Designing an antibody Fv against a DUF4375 domain-containing protein

The starting design is an antibody Fv that sits against a largely helical face of its target, the DUF4375 domain-containing protein from Methanococcus maripaludis. All structures and binding effects described here are model predictions, not experimental findings.

Target sequence: MGADLYIEDKIGNNLGYFRDAYNDSNVFWKFEGSYWEMIDLAREEIYSEVDCEKAISYMEEKLANDEVFEKNISDLLDVEQEYFRKEAEKLKKFVKKARDVLNGKNDGRIIFSV

Starting design: VH: QVQLVQSGAEVKKPGASVKVSCKASGYNIEFYQLNWMRQAPGQGLEWMGWILRIFDRTKYADKFQGRVTFTLDTSISTAYMELSRLRSDDTAVYYCARFSLLYPGLDYWGQGTLVTVSS VL: DVVMTQSPLSLPVTLGQPASISCRSSQSIDDSDPFSSLHWYLQKPGQSPQLLIYKVSNRYSGVPDRFSGSGSGTDFTLKISRVEAEDVGVYYCMQYLNRRATFGQGTKLEIK

Folding the sequences together gives this model.
Amino acid sequence: MGADLYIEDKIGNNLGYFRDAYNDSNVFWKFEGSYWEMIDLAREEIYSEVDCEKAISYMEEKLANDEVFEKNISDLLDVEQEYFRKEAEKLKKFVKKARDVLNGKNDGRIIFSV
Amino acid sequence: QVQLVQSGAEVKKPGASVKVSCKASGYNIEFYQLNWMRQAPGQGLEWMGWILRIFDRTKYADKFQGRVTFTLDTSISTAYMELSRLRSDDTAVYYCARFSLLYPGLDYWGQGTLVTVSS
Amino acid sequence: DVVMTQSPLSLPVTLGQPASISCRSSQSIDDSDPFSSLHWYLQKPGQSPQLLIYKVSNRYSGVPDRFSGSGSGTDFTLKISRVEAEDVGVYYCMQYLNRRATFGQGTKLEIK
Repeated sequence: MGADLYIEDKIGNNLGYFRDAYNDSNVFWKFEGSYWEMIDLAREEIYSEVDCEKAISYMEEKLANDEVFEKNISDLLDVEQEYFRKEAEKLKKFVKKARDVLNGKNDGRIIFSV
Repeated sequence: QVQLVQSGAEVKKPGASVKVSCKASGYNIEFYQLNWMRQAPGQGLEWMGWILRIFDRTKYADKFQGRVTFTLDTSISTAYMELSRLRSDDTAVYYCARFSLLYPGLDYWGQGTLVTVSS
Repeated sequence: DVVMTQSPLSLPVTLGQPASISCRSSQSIDDSDPFSSLHWYLQKPGQSPQLLIYKVSNRYSGVPDRFSGSGSGTDFTLKISRVEAEDVGVYYCMQYLNRRATFGQGTKLEIK
């Protein structure tokens, strides 16, 4: 079980995808972020441009906090730390792509399925 | 290091309003849920609600709906709780506390602000 | 609202003896919501409350292992295996179902 994050163009082609777990493997949680806080009452809706800006801004702020992330994984085994660093990199790339879509570089929408 | 520092004690008359401040340091207050609680003398903790500024969301306990307002001034990293139409049973210590997603739970608390409402 | 009922409300304990605090909720506490769960807070005399146990059984940073939490559904328990003088204070359970928190009434632990 987990959160599925999508970027789609207007005709439904996939422009980006990220999946995060609802357990100890959740990478966004290591940045002290929560998908449930982003999409609480609207989790079944495609975000409007305004709502997408807030969601992307929230993710950008949390993901910029590398010190919090490194602290929160510091007690884990080396292989687990490597796993989280790889997943964090993937999530950051997804958010950069989502920002590009929001700024009009790709005519599409962002979908959060949690 | 996360810290929440609240404004000083207040004495108010019934019917007035009070605005308690909570200044945050060590994190960006806009992107974290901030909760407000109170504790009447000799009584237990009572949850009043929370604010999450980034999504313009607030939740107020039903008891306080219509009398309480939470706001933030992000430029000075400060949250406010305003309680109107005060009565003597609003006499309490008021607390702010940050909600942490790691646990989850209220991991950092302000020192409390005594509000006394008396005729 | 979800009502949290603690017992006992007053708990005098001899140093070194075990202590047990019960918390019962009016609705089942279900971990399907990542924010929902049962937590414990300690308020020492003259201090703000502090997080003690989160998600039923997990000790917050710096909490001694003599503290343990258990339970499920509507019934939850906090145990102290050997009470020390520093454990004096008021213990609160708290739930956060549907983004709405409620606290138990508190249990005042005192040394006899």

Residues are numbered sequentially along each chain, not by an antibody scheme. Heavy Phe55 in CDR-H2 nestles among target Glu37, Met38, Lys54, Ala55 and Tyr58, while heavy Asp56 forms a salt bridge with target Lys54. Heavy Tyr32 and Arg98 engage Glu32 in a target loop, and light Pro34 and Phe35 rest against target Trp36. Each design is compared with the parent sequence, meaning the best one so far.

1. Problem: Would ordering heavy Phe31Asn give me a better predicted binder than I have now? Solution: No, a far worse one. In CDR-H1, the phenylalanine lies against target Tyr58 and Glu61, and its backbone hydrogen-bonds to target Lys62. The asparagine variant cannot be placed reliably on the target, which suggests that a small polar amide cannot replace the ring along this helix.

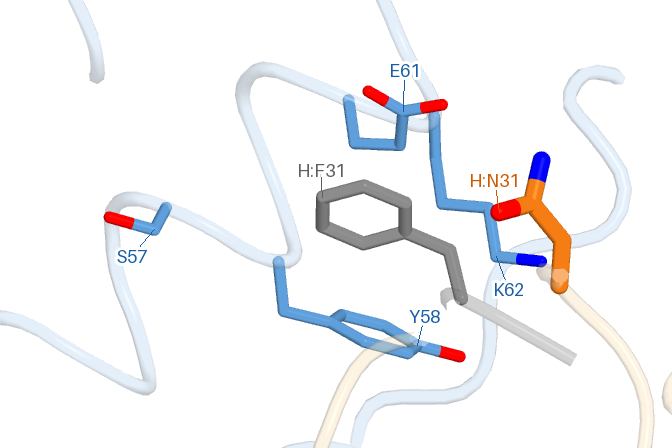
Heavy Phe31Asn, with the old side chain gray, the new one orange, and target Ser57, Tyr58, Glu61 and Lys62 blue. The close-ups each come from a single predicted structure, whose polar contacts are dashed; some don't hold up in repeat predictions, and the text doesn't count them.

2. Problem: True or false: heavy Phe55Val makes the Fv a weaker binder of the target. Solution: True, it is predicted to become much weaker. The phenylalanine reaches from target Glu37 and Met38 across to Tyr58, whereas valine yields no dependable binding arrangement. Although hydrophobic, valine is probably too short to fill this space.

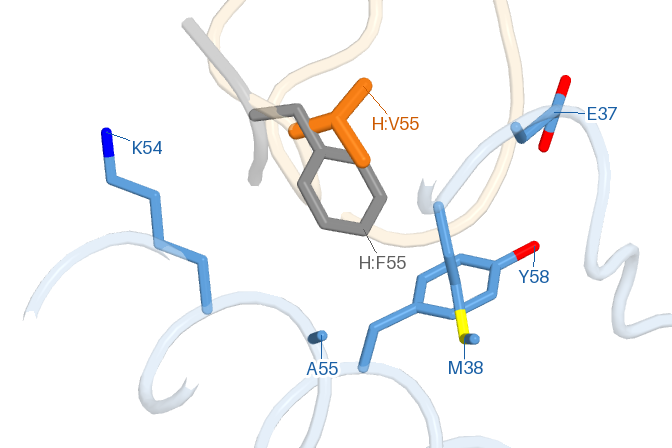
Heavy Phe55Val overlaid on the parent's pose, with target Glu37, Met38, Lys54, Ala55 and Tyr58.

3. Problem: Is binding to the target lower or higher after heavy Pro104Leu? Solution: Much higher, by prediction, and this becomes the parent sequence. Neither residue at this CDR-H3 position keeps steady contact with the target. Nearby, heavy Leu101 takes over from heavy Leu102 against target Glu32. That exchange hardly explains so large a gain, though removing proline's backbone constraint may let the loop settle better.

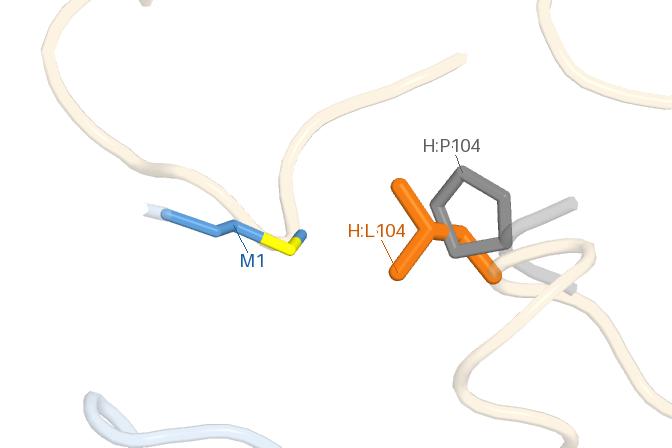
Heavy Pro104Leu, shown with target Met1.

4. Problem: Would you expect heavy Leu101Phe/light Ala101Ser to destabilise the complex? Solution: No, the complex is predicted to be stabilised, and both changes carry forward. In CDR-H3, the leucine touches target Glu32, Gly33, Ser34 and Glu37, and the phenylalanine keeps Ser34 and Glu37. Light position 101, in CDR-L3, has no lasting contact before or after. Heavy Arg57 gains a hydrogen bond to the target Met38 backbone and contact with target Ile39. Light Arg99 trades a salt bridge with target Glu37 for a hydrogen bond to the target Trp36 backbone, and light Phe35 also leaves Glu37. This rearrangement may help, but neither change can be credited alone.

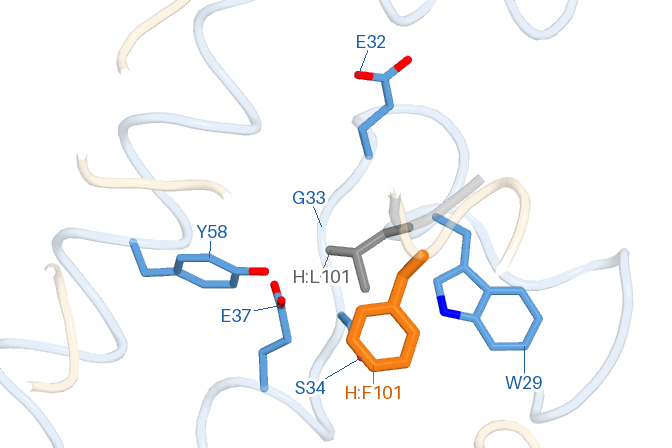
Heavy Leu101Phe, with target Trp29, Glu32, Gly33, Ser34, Glu37 and Tyr58.

5. Problem: Tell me whether the heavy Phe55Tyr variant gains or loses affinity for the target. Solution: It loses a great deal of predicted affinity. Phenylalanine fits against target Met38, Ala55 and their neighbours, but with tyrosine no trustworthy complex emerges. The added hydroxyl may lack room or a hydrogen-bonding partner there.

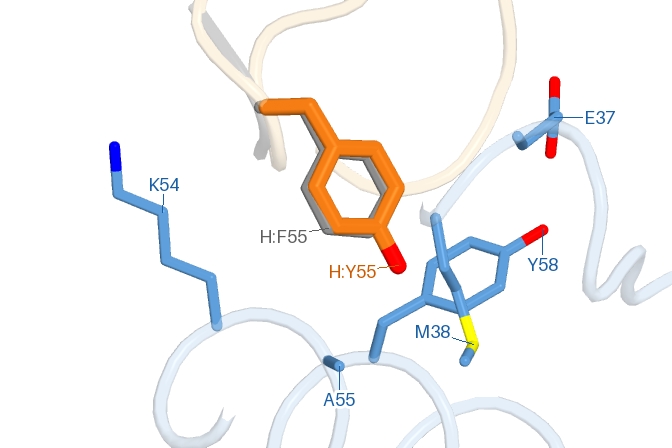
Heavy Phe55Tyr overlaid on the parent's pose, with target Glu37, Met38, Lys54, Ala55 and Tyr58.

6. Problem: Suppose heavy Ser100Asn were present. Would the Fv become a poorer binder? Solution: No, a better one is predicted, and the change joins the parent sequence. This CDR-H3 serine only grazes target Glu32, while asparagine rests against it and forms a hydrogen bond. The longer amide probably brings a donor within reach of the carboxylate. The gain comes despite heavy Arg57 releasing target Met38 and Ile39, and light Pro34 leaving target Trp36.

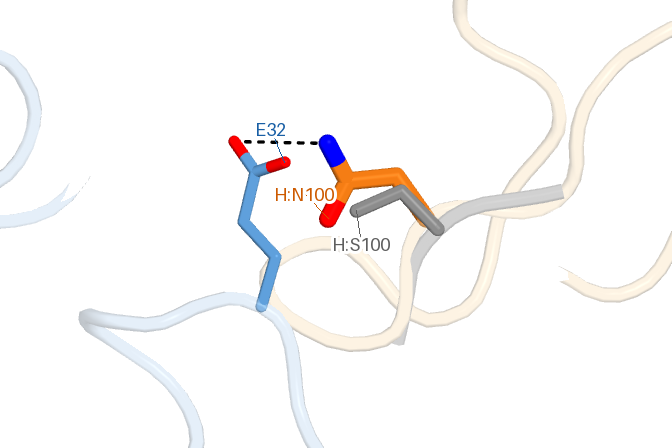
Heavy Ser100Asn, with target Glu32.

7. Problem: Would ordering heavy Phe55Trp give me a better binder than I have now? Solution: No, the prediction is a far worse binder. Tryptophan retains target Met38, Lys54 and Ala55 but loses Glu37 and Tyr58, so the larger ring system seems unable to sit as phenylalanine does. Light Pro34 regains target Trp36 without making up the difference.

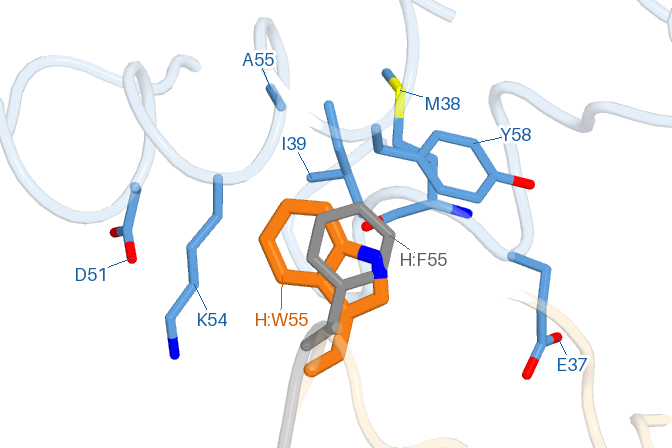
Heavy Phe55Trp, with target residues including Glu37, Met38, Lys54, Ala55 and Tyr58.

8. Problem: True or false: heavy Tyr32Asn makes the Fv a weaker binder. Solution: False; its predicted binding barely shifts, and the parent sequence stands. The CDR-H1 tyrosine lies against target Glu32 and hydrogen-bonds to it, whereas asparagine bonds to target Lys62. One polar contact may compensate for the other.

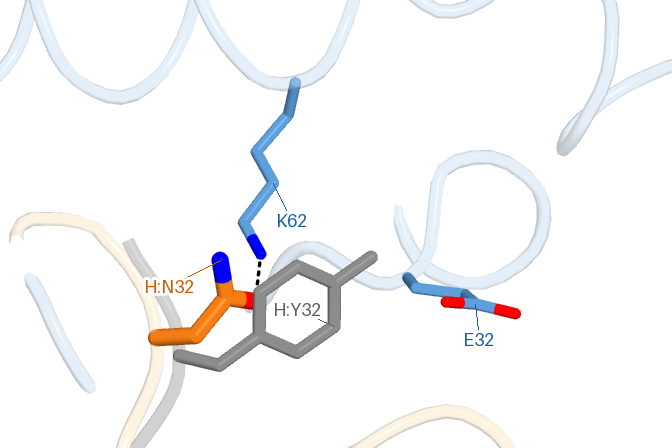
Heavy Tyr32Asn, with target Glu32 and Lys62.

9. Problem: Is binding lower or higher after heavy Phe101Tyr/light Ile29Phe? Solution: Neither; computed binding is essentially the same, so the pair is not kept. Heavy Phe101 by now touches target Ser34, Trp36 and Glu37, and tyrosine exchanges Trp36 for Glu32 and Gly33. Light position 29, in CDR-L1, makes no persistent contact either way. Heavy Arg57 gains a salt bridge with target Glu37 and light Pro34 meets target Trp36, with no evident net benefit.

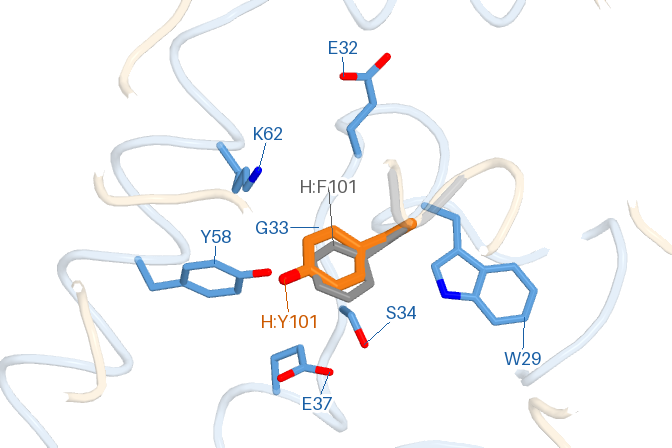
Heavy Phe101Tyr, with target residues including Glu32, Gly33, Ser34 and Glu37.

10. Problem: Would you expect heavy Arg57Phe to destabilise the complex? Solution: No, modelled stability stays about the same, and the parent sequence is retained. The CDR-H2 arginine hydrogen-bonds to the target Glu37 backbone, while phenylalanine leans on target Asp40. Heavy Gln33 now bonds to target Glu37 and light Phe35 reaches target Tyr22, perhaps offsetting the lost bond.

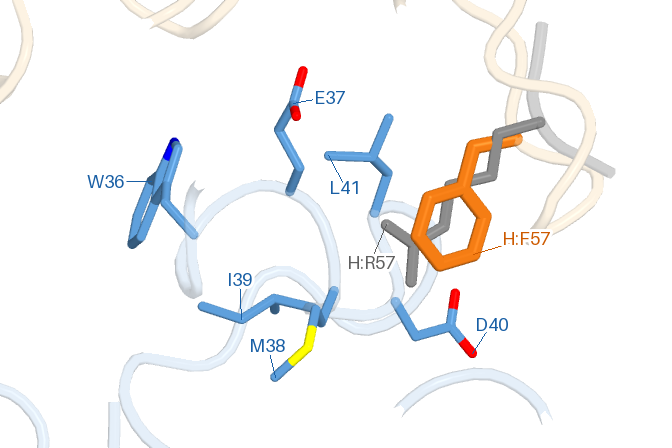
Heavy Arg57Phe, with target residues Trp36 through Leu41.

11. Problem: Tell me whether the heavy Tyr32Asn/light Arg99Gln variant gains or loses affinity. Solution: Neither; predicted affinity is about unchanged, and the pair is set aside. Heavy position 32 again switches from target Glu32 to Lys62. In CDR-L3, light Arg99 hydrogen-bonds to the backbone of target Trp36 and Ile39 and lies against Trp36 and Leu41, whereas glutamine merely brushes target Asp40. New contacts from heavy Arg57 to target Asp40 and light Phe35 to target Tyr22 appear, though whether they compensate is unclear.

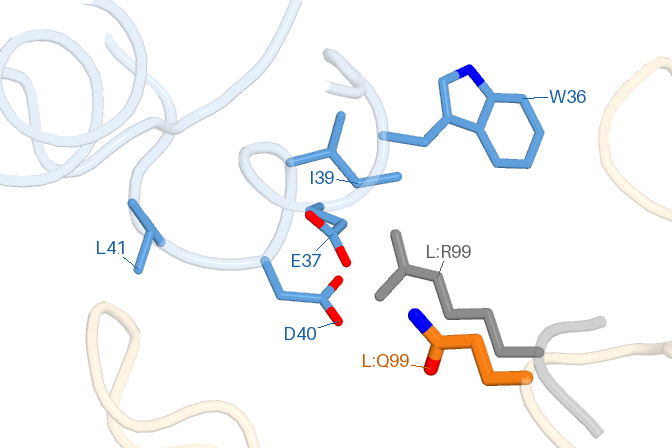
Light Arg99Gln, with target Trp36, Glu37, Ile39, Asp40 and Leu41.

12. Problem: Suppose light Pro34Met were present. Would the Fv become a poorer binder? Solution: No, it is expected to be about as good as before, and proline stays. This CDR-L1 proline no longer has a steady hold on the target, while methionine reaches target Tyr22, Trp29 and Trp36. Methionine generally suits aromatic neighbours, so the contacts do not explain the lack of gain.

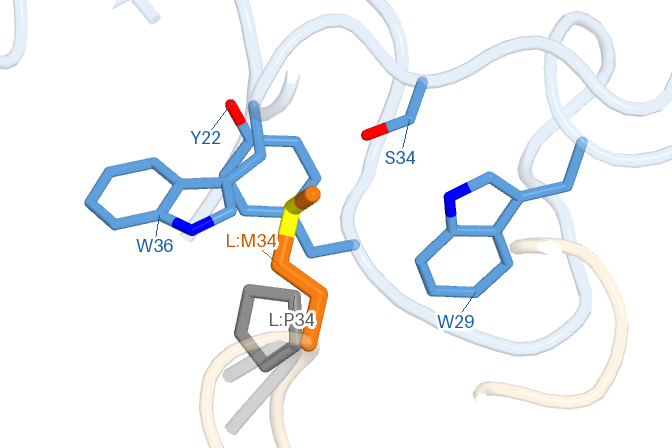
Light Pro34Met, with target Tyr22, Trp29, Ser34 and Trp36.

13. Problem: Would ordering heavy Phe55Tyr/heavy Leu102Gln give me a better binder than I have now? Solution: No, a far worse one is predicted. In the parent sequence, heavy Phe55 occupies its site by target Met38 and Tyr58, and heavy Leu102 in CDR-H3 touches target Trp29 and Asn72. The variant's placement is too uncertain to assign contacts. Heavy Phe55Tyr is very damaging alone in design 5 and could account for this, leaving the glutamine's effect unknown.

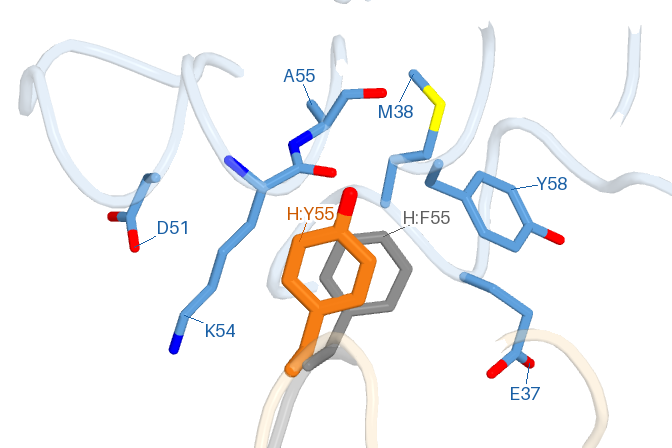
Heavy Phe55Tyr overlaid on the parent's pose, with target Glu37, Met38, Asp51, Lys54, Ala55 and Tyr58.

14. Problem: True or false: light Arg99Gln alone makes the Fv a weaker binder. Solution: False; predicted binding hardly moves, and arginine stays. The arginine's contacts with target Trp36, Ile39 and Leu41 disappear, and glutamine forms no stable replacement. As in design 11, these contacts seem to add little, perhaps because desolvating and immobilising arginine costs about what they return.

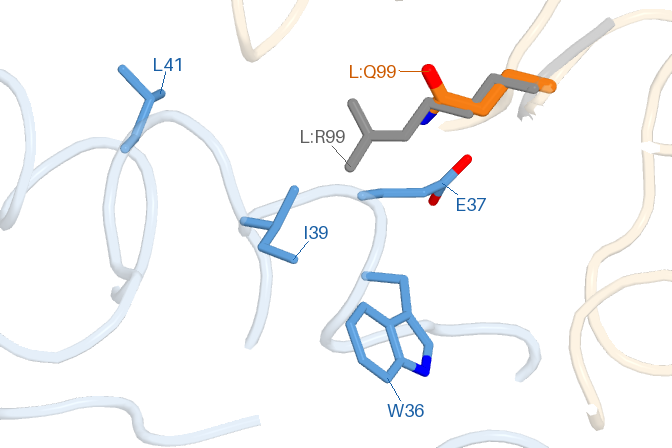
Light Arg99Gln, with target Trp36, Glu37, Ile39 and Leu41.

15. Problem: Is binding lower or higher after heavy Phe55Asn? Solution: Far lower, by prediction. Without the ring against target Met38, Ala55 and Tyr58, the Fv finds no convincing position. Asparagine probably supplies too little bulk and too little nonpolar surface.

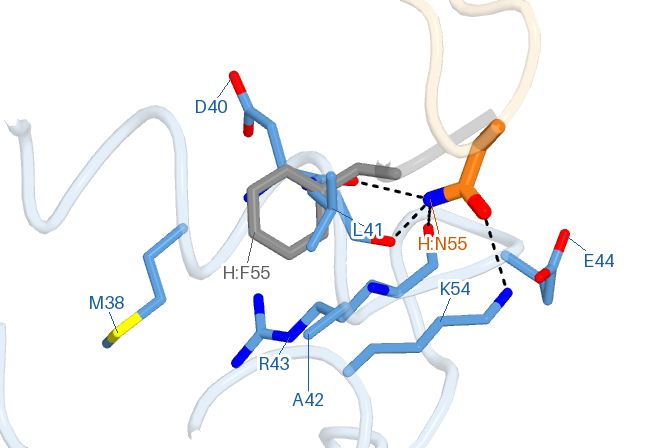
Heavy Phe55Asn, with target residues including Met38, Asp40, Leu41 and Lys54.

16. Problem: Would you expect heavy Leu52Phe/heavy Arg57Gln to destabilise the complex? Solution: No, computed stability stays about the same, and neither CDR-H2 change is kept. Heavy Phe52 preserves leucine's contact with target Glu37 and adds target Tyr58. Heavy Gln57 loses arginine's hydrogen bond to the target Glu37 backbone and only skims that residue, while light Arg99 gains a salt bridge to it. Gains and losses may cancel, or each may be small.

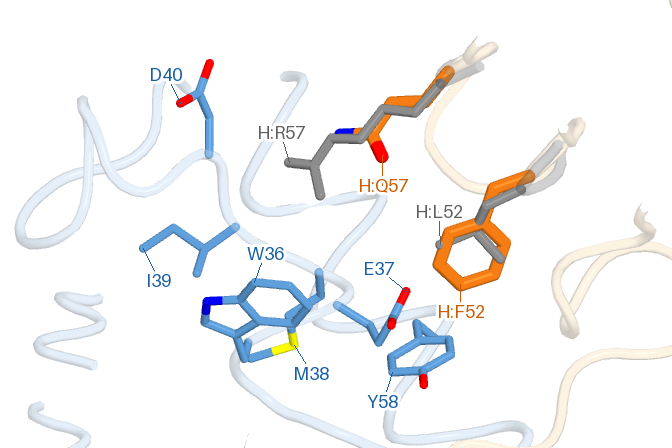
Heavy Leu52Phe/heavy Arg57Gln, with target Trp36 through Asp40 and Tyr58.

The best overall is design 6, which carries heavy Ser100Asn/heavy Leu101Phe/heavy Pro104Leu/light Ala101Ser. It is predicted to bind far better than the starting design, and its interface is modelled with confidence.

Final sequence: VH: QVQLVQSGAEVKKPGASVKVSCKASGYNIEFYQLNWMRQAPGQGLEWMGWILRIFDRTKYADKFQGRVTFTLDTSISTAYMELSRLRSDDTAVYYCARFNFLYLGLDYWGQGTLVTVSS VL: DVVMTQSPLSLPVTLGQPASISCRSSQSIDDSDPFSSLHWYLQKPGQSPQLLIYKVSNRYSGVPDRFSGSGSGTDFTLKISRVEAEDVGVYYCMQYLNRRSTFGQGTKLEIK

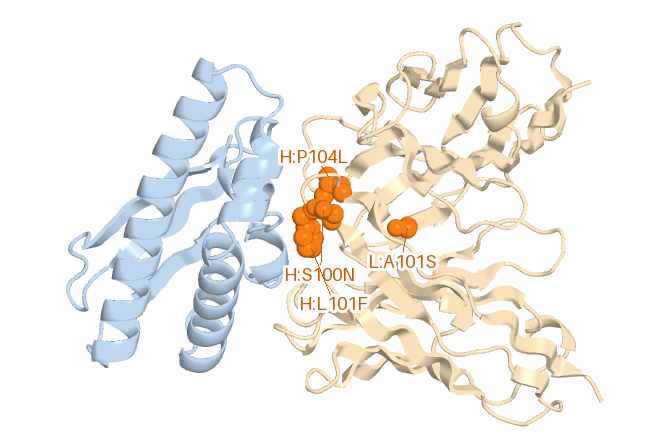
The final complex, with the target pale blue, the binder pale orange and the side chains that differ from the start as orange spheres.

What does this target want from a binder? The predictions most clearly favour phenylalanine at heavy 55, set among target Glu37, Met38, Lys54, Ala55 and Tyr58. Valine, asparagine, tyrosine and tryptophan all fare far worse, suggesting a need for a nonpolar ring of just this size. They also favour phenylalanine over asparagine at heavy 31, against target Tyr58 and Glu61.

In CDR-H3, the predictions favour a hydrogen-bond donor that reaches target Glu32, as heavy Asn100 does beside the heavy Arg98 salt bridge. Leucine is strongly preferred to proline at heavy 104, even without steady target contact, and heavy Phe101 with light Ser101 helps as a pair. The changes tried at heavy 32, 52 and 57 and light 29, 34 and 99 make little difference, some having been tested only in pairs. Extra contacts alone are therefore a poor guide, and the predictions favour tuning CDR-H3 while avoiding the loss of heavy Phe31 or Phe55.